A leucine on a strand of the target, a response regulator receiver domain protein from Prevotellaceae, lay at the centre of this binding site, with hydrophobic residues to one side and polar and charged loops to the other. The binder was a minibinder of 75 residues.

Target sequence: MKRNGGKLLFYTNTVDFRLVQIRDICVFLYDHEARVWTVIAAGCDRPLRLKRNVTKETLLKIDDSFVQVSQKHIININYLLEVRDNVCRFYPPFDKIDNVTVGRFFRRKLISRYNSL

Starting binder: QVLYYDPESGWSPSSDGGPGAFSAAAYAYYRQLQRRNNRSQRRYRRRLRARRARGEPLTEDERQSLEEDAEELQQ

The two are predicted to dock like this:
């Protein structure tokens, strides 16, 4: 089976879809009222809303770089520049993304992915 | 120096296999989304507190959501 170059297919309605490179994805945001994840990715003019049946478990299995940092945030750690005052700061092109906080119960898991000096 | 990540080739100083642009328009939509999600989170936590006050069991994810809220208020 051929690898699909690290692309994901996102339905934009019942029939239309958009392909997004995994490496272009910065963060998934969860809306607890709508019970839906939305993805923030380079090359997309707006956030992409996922189907309601997409779970955090499904997202975390897509790629090892996807890490949950709070109850409502899954980030691509390859864009993580620093965590300052519990807020994630990202490498360009996502350097203006803010308000992505690291929850108390997720901080240790995040840190453990790196060697500490 | 800014490094770009490609899952197949790793970090590099070049954007040849890196992400596309993240425009001002995309950022504006992100800001609107974050405001909506913050309101949604506040309403969700309020419902969880009401359930806990009634003695209803909460899942571990639900309990953690409330504990994160308490920690944020103390910071």

All structures were predicted, and every change in binding came from a model's assessment of those interfaces, with nothing measured.

The binder's second helix ran across that leucine, the target's L29, and on toward target residues D31, H32 and E33. A binder loop before this helix lay against the target's I40, P93, F94 and I97, while the third helix reached the target's Q71, R104 and F105. Each variant was made from the baseline, the best design so far, and compared with it.

Y30M+L33N+Y44T was predicted to weaken binding greatly. All three mutations fell in the second helix. The binder's Y30 had rested on the target's L29, I40 and I97 and hydrogen-bonded to the backbone of D98. Binder L33 had covered target L29, T38 and P47, and binder Y44 had leaned on target H32. The variant could not be placed reliably. Lost hydrophobic contact was a plausible cause, though no one mutation could be blamed.

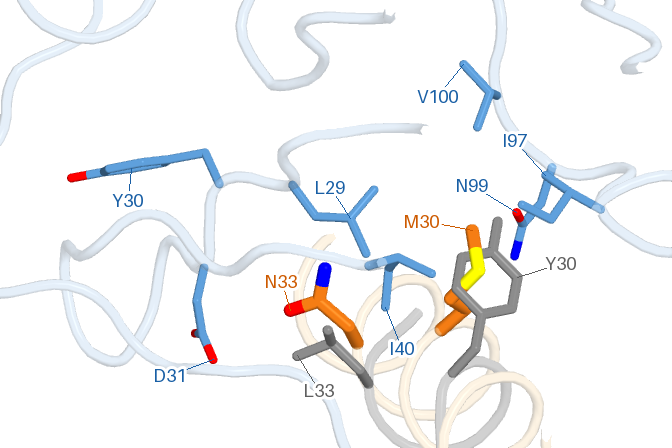
Y30M and L33N near target L29, I40 and I97, with old side chains gray, new ones orange and target residues blue. Here and below, any dashes link polar atoms that lie close in one sampled model; the text goes by what most predictions agree on, which may be fewer bonds.

D16A, in the first helix, was predicted to be harmless. Neither aspartate nor alanine made lasting contact with the target, so the charge appeared to matter little. The starting design remained the baseline.

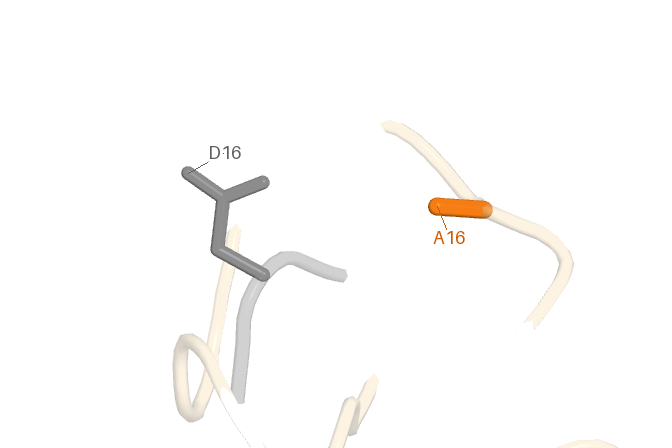
D16A, with the old binder laid onto the new pose and no target residue near enough to draw.

Y4E+P19D+E67D left predicted binding about the same and was not kept. Loop position 4 stayed clear of the target, and loop position 19 lost its contact with target D24. In the third helix, the shorter aspartate still touched target F105 but gave up the salt bridge to R104. Binder E68 gained contacts with target S70 and Q71, which may have offset the losses.

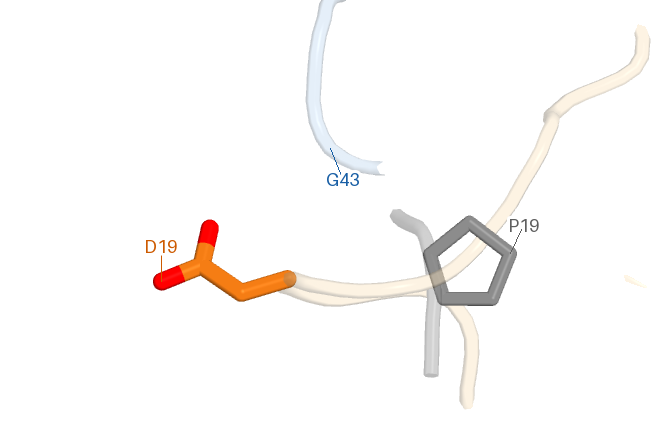
P19D near target G43, with the old binder laid onto the new pose.

For F22D+S40I+E68D, the prediction was a large loss of binding. The binder's F22 had nestled among target I40, P93, F94 and I97, surroundings that should suit a charged aspartate poorly. Binder S40 had hydrogen-bonded to target D31 and the backbone of H32 and E33, which an isoleucine side chain cannot do. Binder E68 had lain along target G103, F105 and F106. No dependable complex emerged, and any of the three could have contributed.

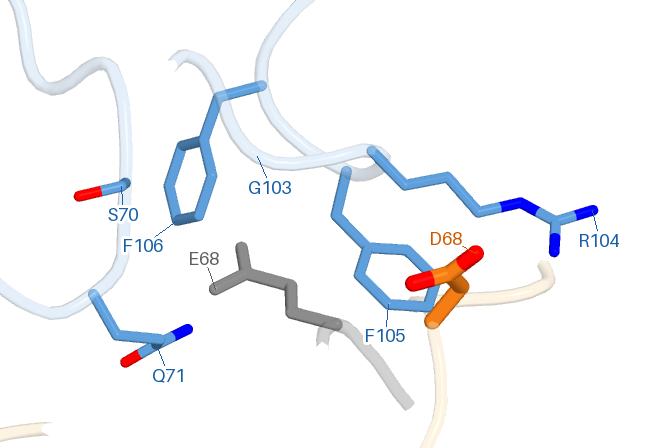
E68D near target S70, Q71 and G103 to F106, with the variant laid onto the earlier pose.

E8Y+Y44K+E71V was also predicted to be very harmful. Binder E8, in a loop, had no regular partner, but lysine replaced the ring that lay on target H32, and valine could not keep binder E71's salt bridge to target R104. With the variant's position on the target uncertain, these possible costs could not be separated.

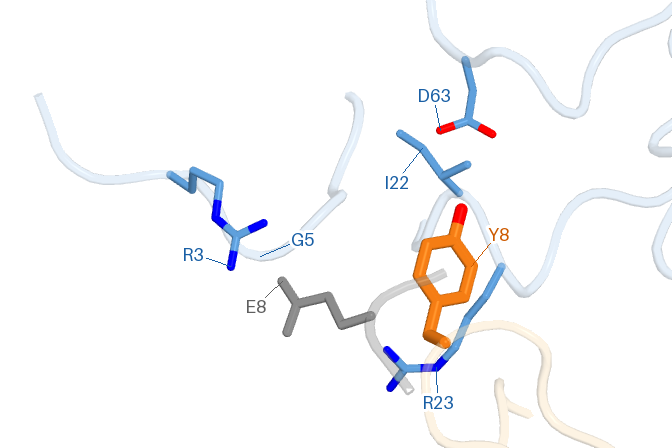
E8Y near target R3, I22, R23 and D63, with the variant laid onto the earlier pose.

S40L on its own was predicted to weaken binding sharply. The serine had sat against the target's D31, H32 and E33, offering a hydroxyl to an acidic stretch. Leucine is larger and has no such group, and the model found no convincing way to seat the variant. Crowding, lost hydrogen bonding or both could explain this, and might also have affected the earlier variant containing S40I.

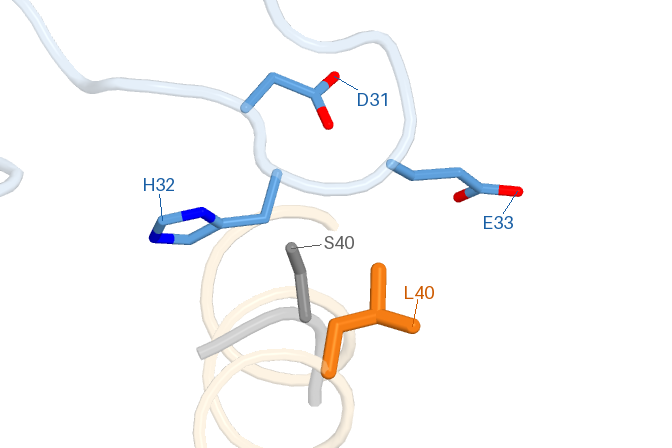
S40L beside target D31, H32 and E33.

A21M+Y30W+S65R was predicted to do great harm. Binder A21 had formed a backbone hydrogen bond with target G43, binder Y30 had occupied the surface around target L29, I40 and I97, and binder S65, in the third helix, had only grazed target Q71. Every mutation added bulk, so crowding was possible, but there was no trustworthy structure to show where.

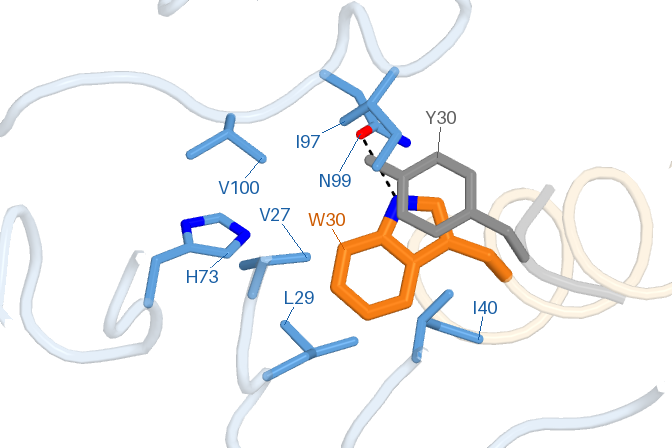
Y30W among target L29, I40, H73, I97 and N99.

Predicted binding fell steeply with L33H+E68L. Histidine brought a polar ring to the spot where the binder's leucine had met target L29, T38 and P47. The other mutation removed a charge from the side chain lying along target G103, F105 and F106, near R104. The binding arrangement became uncertain, leaving either mutation a suspect.

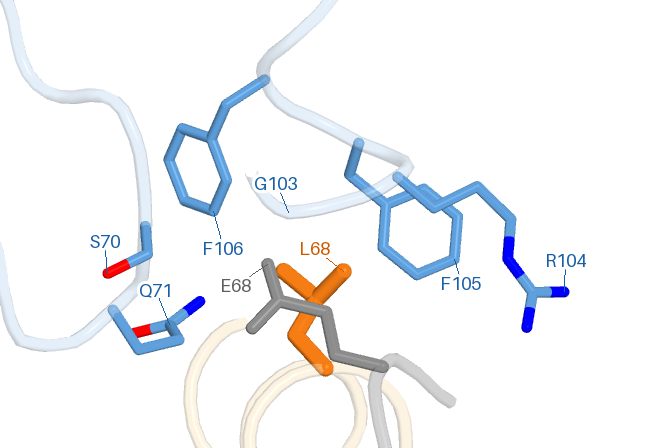
E68L near target S70, Q71, R104, F105 and F106.

F22W+Q34H+N38S was predicted to be harmless but no improvement, so the baseline stood. Tryptophan kept the contacts with target I40, F94 and I97, though not P93, suggesting that this patch could accept another large aromatic. In the second helix, H34 touched and hydrogen-bonded to target N99, which the glutamine had only brushed. S38 lost the asparagine's hydrogen bonds to target K72 and N99. Gains and losses may have cancelled.

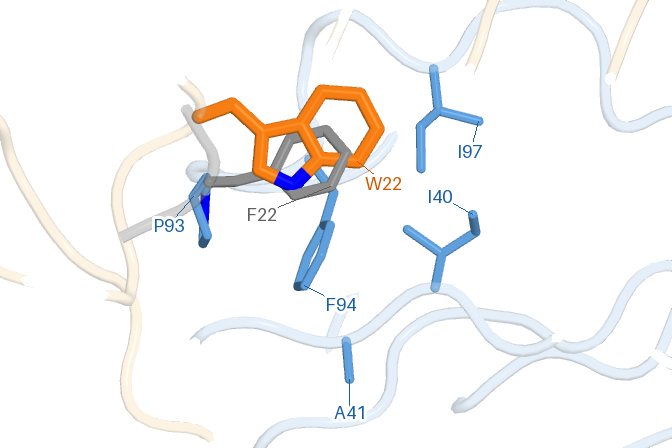
F22W against target I40, P93, F94 and I97.

S15T made no appreciable difference to predicted binding and was set aside. This position in the first helix had no persistent target contact with either side chain, so the extra methyl group apparently had little to act on.

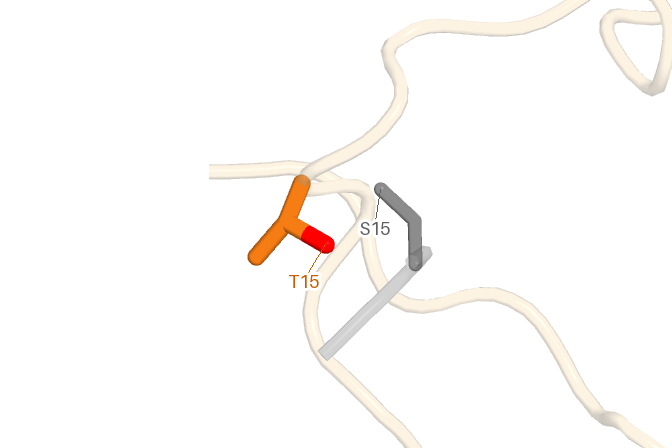
S15T, with the old binder laid onto the new pose and no target residue close enough to show.

Y4L+G17L+Y27L was predicted to strengthen binding, and it became the baseline. Binder L4 had no steady partner. In the first helix, L17 lost the glycine's backbone hydrogen bond to target R23 and only skimmed G43. In the second, L27 still lay against target K96, whose long carbon chain can suit a leucine, but lacked the tyrosine's hydrogen bond to its backbone. Elsewhere, binder A21 gained contact with target P93, and binder E68 with target S70 and the backbone of Q71. The mutated residues' own contacts did not explain the gain, which may have come from a better overall fit.

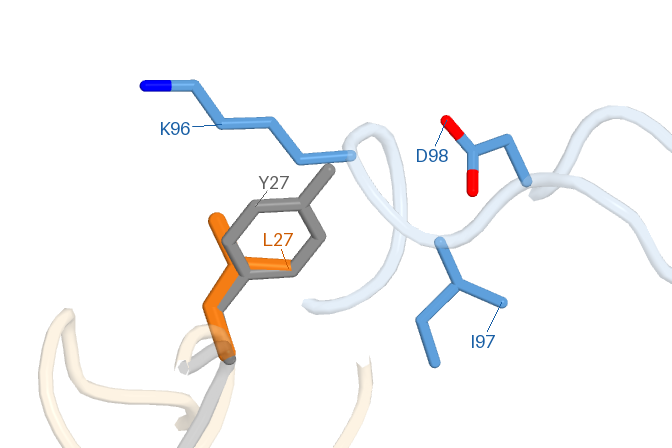
Y27L beside target K96, I97 and D98.

S40Q was predicted to be severely harmful. In this baseline the binder's serine simply sat against target E33, without steady hydrogen bonds. Glutamine is polar and can form hydrogen bonds, yet it too left the binder without a well-defined placement. Taken with the leucine result, this pointed to limited room at position 40 as the likelier constraint.

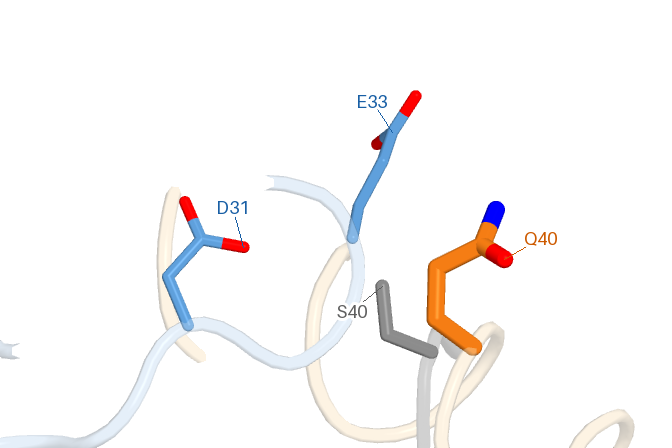
S40Q next to target D31 and E33.

S65N was predicted to be helpful and was carried forward. The serine had scarcely reached target H32 and Q71, whereas asparagine hydrogen-bonded to H32 and rested on Q71. Binder E68 gained contact with target F105, while binder D61 and Q64 lost interactions with Q71 and binder A21 left P93. A slightly longer polar side chain seemed to bridge the gap well. The much longer arginine had been tried only alongside other mutations, so its own effect was unknown.

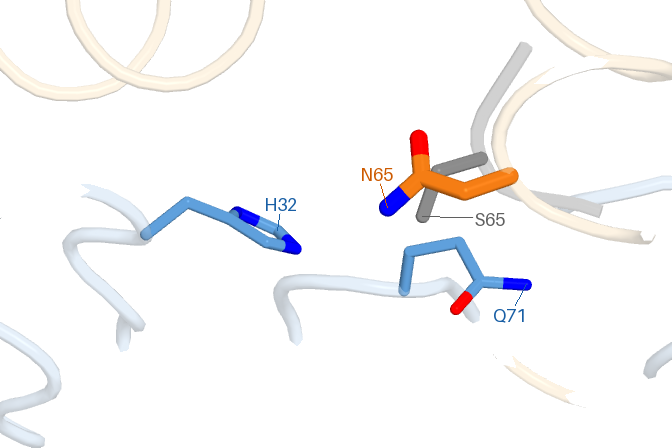
S65N with target H32 and Q71.

With L4Q+L33F+E67D, binding was predicted to weaken greatly. Binder Q4 just grazed target R23, D67 stayed on target F105, and F33 touched the same target residues as the leucine had: L29, T38 and P47. Nearby, however, binder Y30 lost its packing against target D98, and binder Q34 lost target L29 and its hydrogen bond to H73, although new contacts formed with target H32 and E33. Since E67D had appeared in a harmless variant, the bulkier ring at position 33 was a reasonable suspect, but it was not tested alone.

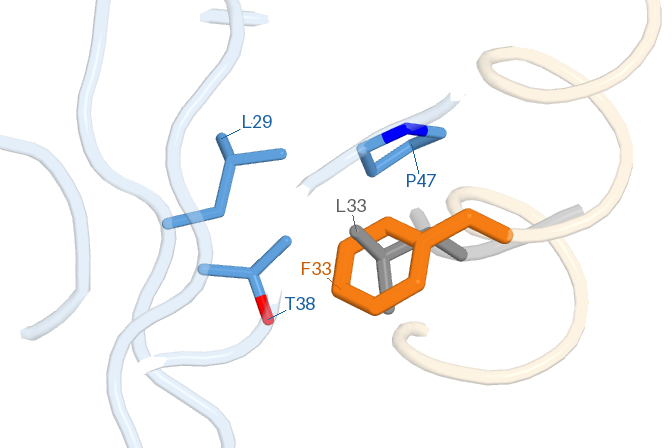
L33F against target L29, T38 and P47.

W11F+A21S was predicted to be neutral, and neither mutation was retained. The binder's loop residue W11 had no steady contact in this baseline, while phenylalanine reached target R23, N78 and Y79. Binder S21 preserved the backbone hydrogen bond to target G43. The binder shifted, and its P13 met target A42 and Y79. These additional contacts at the edge of the site brought no predicted benefit.

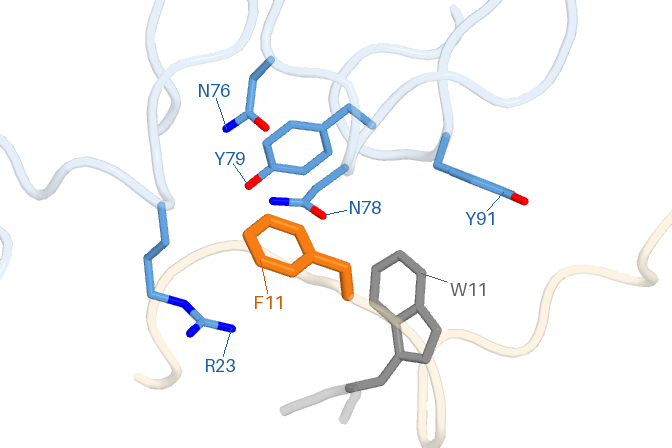
W11F near target R23, N78, Y79 and Y91.

F22A+R31K+N38K was predicted to be strongly harmful. Alanine removed the ring that had covered target I40, P93, F94 and I97. In the second helix, lysines replaced binder R31, which had a salt bridge to target D98, and binder N38, which had hydrogen-bonded to target K72. No reliable complex was obtained. The missing ring was a plausible cause, given that tryptophan had been tolerated, but a positive charge beside target K72 could also have hurt.

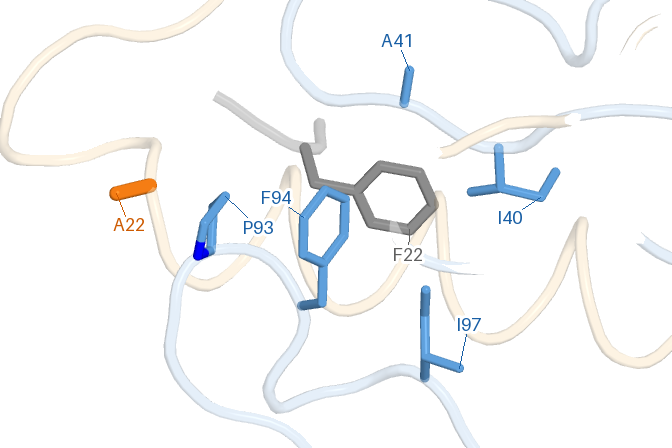
F22A near target I40, P93, F94 and I97, with the variant laid onto the earlier pose.

A26K+Y30S+Q64F was predicted to weaken binding by a wide margin. In the second helix, binder A26 had fitted against target D45, and binder Y30 had spanned target L29, I40, I97 and D98. In the third, binder Q64 had touched target F105. Lysine beside an aspartate and phenylalanine beside another ring might look attractive, but serine could hardly cover the tyrosine's surface. The model did not settle on a placement, and the individual effects stayed unresolved.

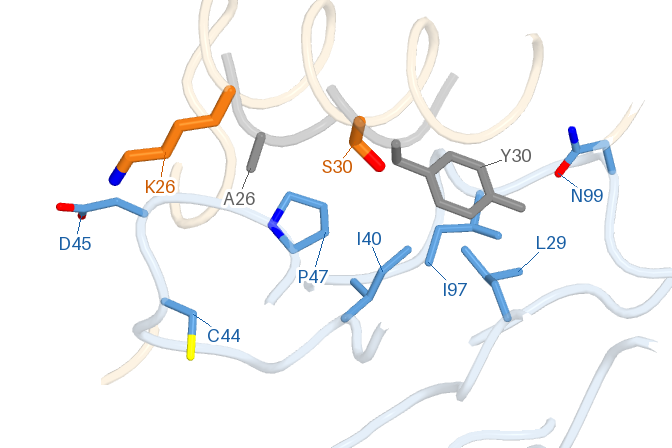
Y30S and A26K near target L29, I40, D45, P47 and I97.

S15T+N37V was predicted to strengthen binding and became the new baseline. Binder T15 made no steady contact. In the second helix, N37 had hydrogen-bonded to the backbone of the target's Y30 and touched D31. Valine gave up that bond but lay against the target's L29, Y30 and D31, apparently extending the hydrophobic contact. The binder shifted: its Q34 gained target N99 and its E68 moved from target F105 to S70 and Q71, while its N38 lost the bond to target K72. Because S15T alone had been harmless on an earlier baseline, N37V was the likelier source of the gain.

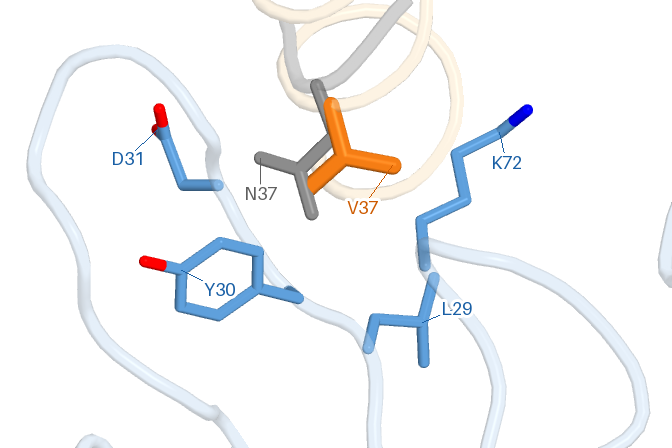
N37V against the target's L29, Y30, D31 and K72.

That variant was the best overall. It carried Y4L+S15T+G17L+Y27L+N37V+S65N, had a confidently modelled interface, and was predicted to bind far more strongly than the starting design.

Final binder: QVLLYDPESGWSPSTDLGPGAFSAAALAYYRQLQRRVNRSQRRYRRRLRARRARGEPLTEDERQNLEEDAEELQQ

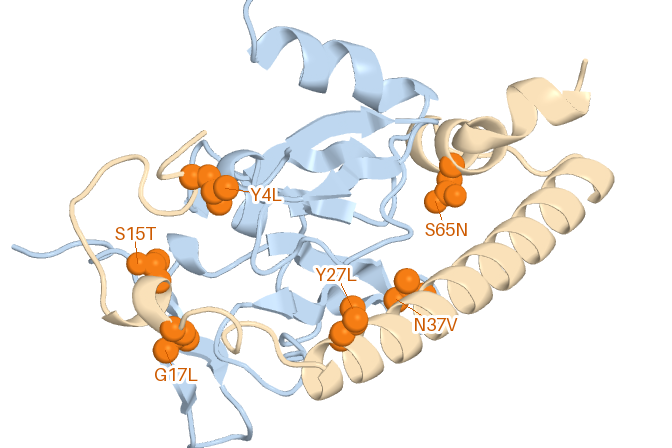
The final complex, with the target pale blue, the binder pale orange and side chains that differ from the start as orange spheres.

For this target, the predictions favored a continuous hydrophobic face over its L29, I40, P47, P93, F94 and I97. On the binder, that meant a large aromatic at position 22, tyrosine at 30, leucine at 33 and valine at 37. Every variant that changed Y30 or L33, or took the ring from position 22, fared much worse, although each carried other mutations too.

Around that face, the predictions favored polar side chains of suitable length, most clearly asparagine at binder position 65 to reach target H32 and Q71, and a small serine at 40 beside target D31 and E33. The best model also paired binder R31 with target D98 and binder E71 with target R104, and kept binder Y44 on target H32 and binder E68 near target Q71, though none of these was tested alone. Binder positions 15 and 16 were tolerant. The clearest thing to avoid was a larger side chain at position 40, whether polar or hydrophobic, and the combined variants also argued against shrinking or adding charge to the hydrophobic core.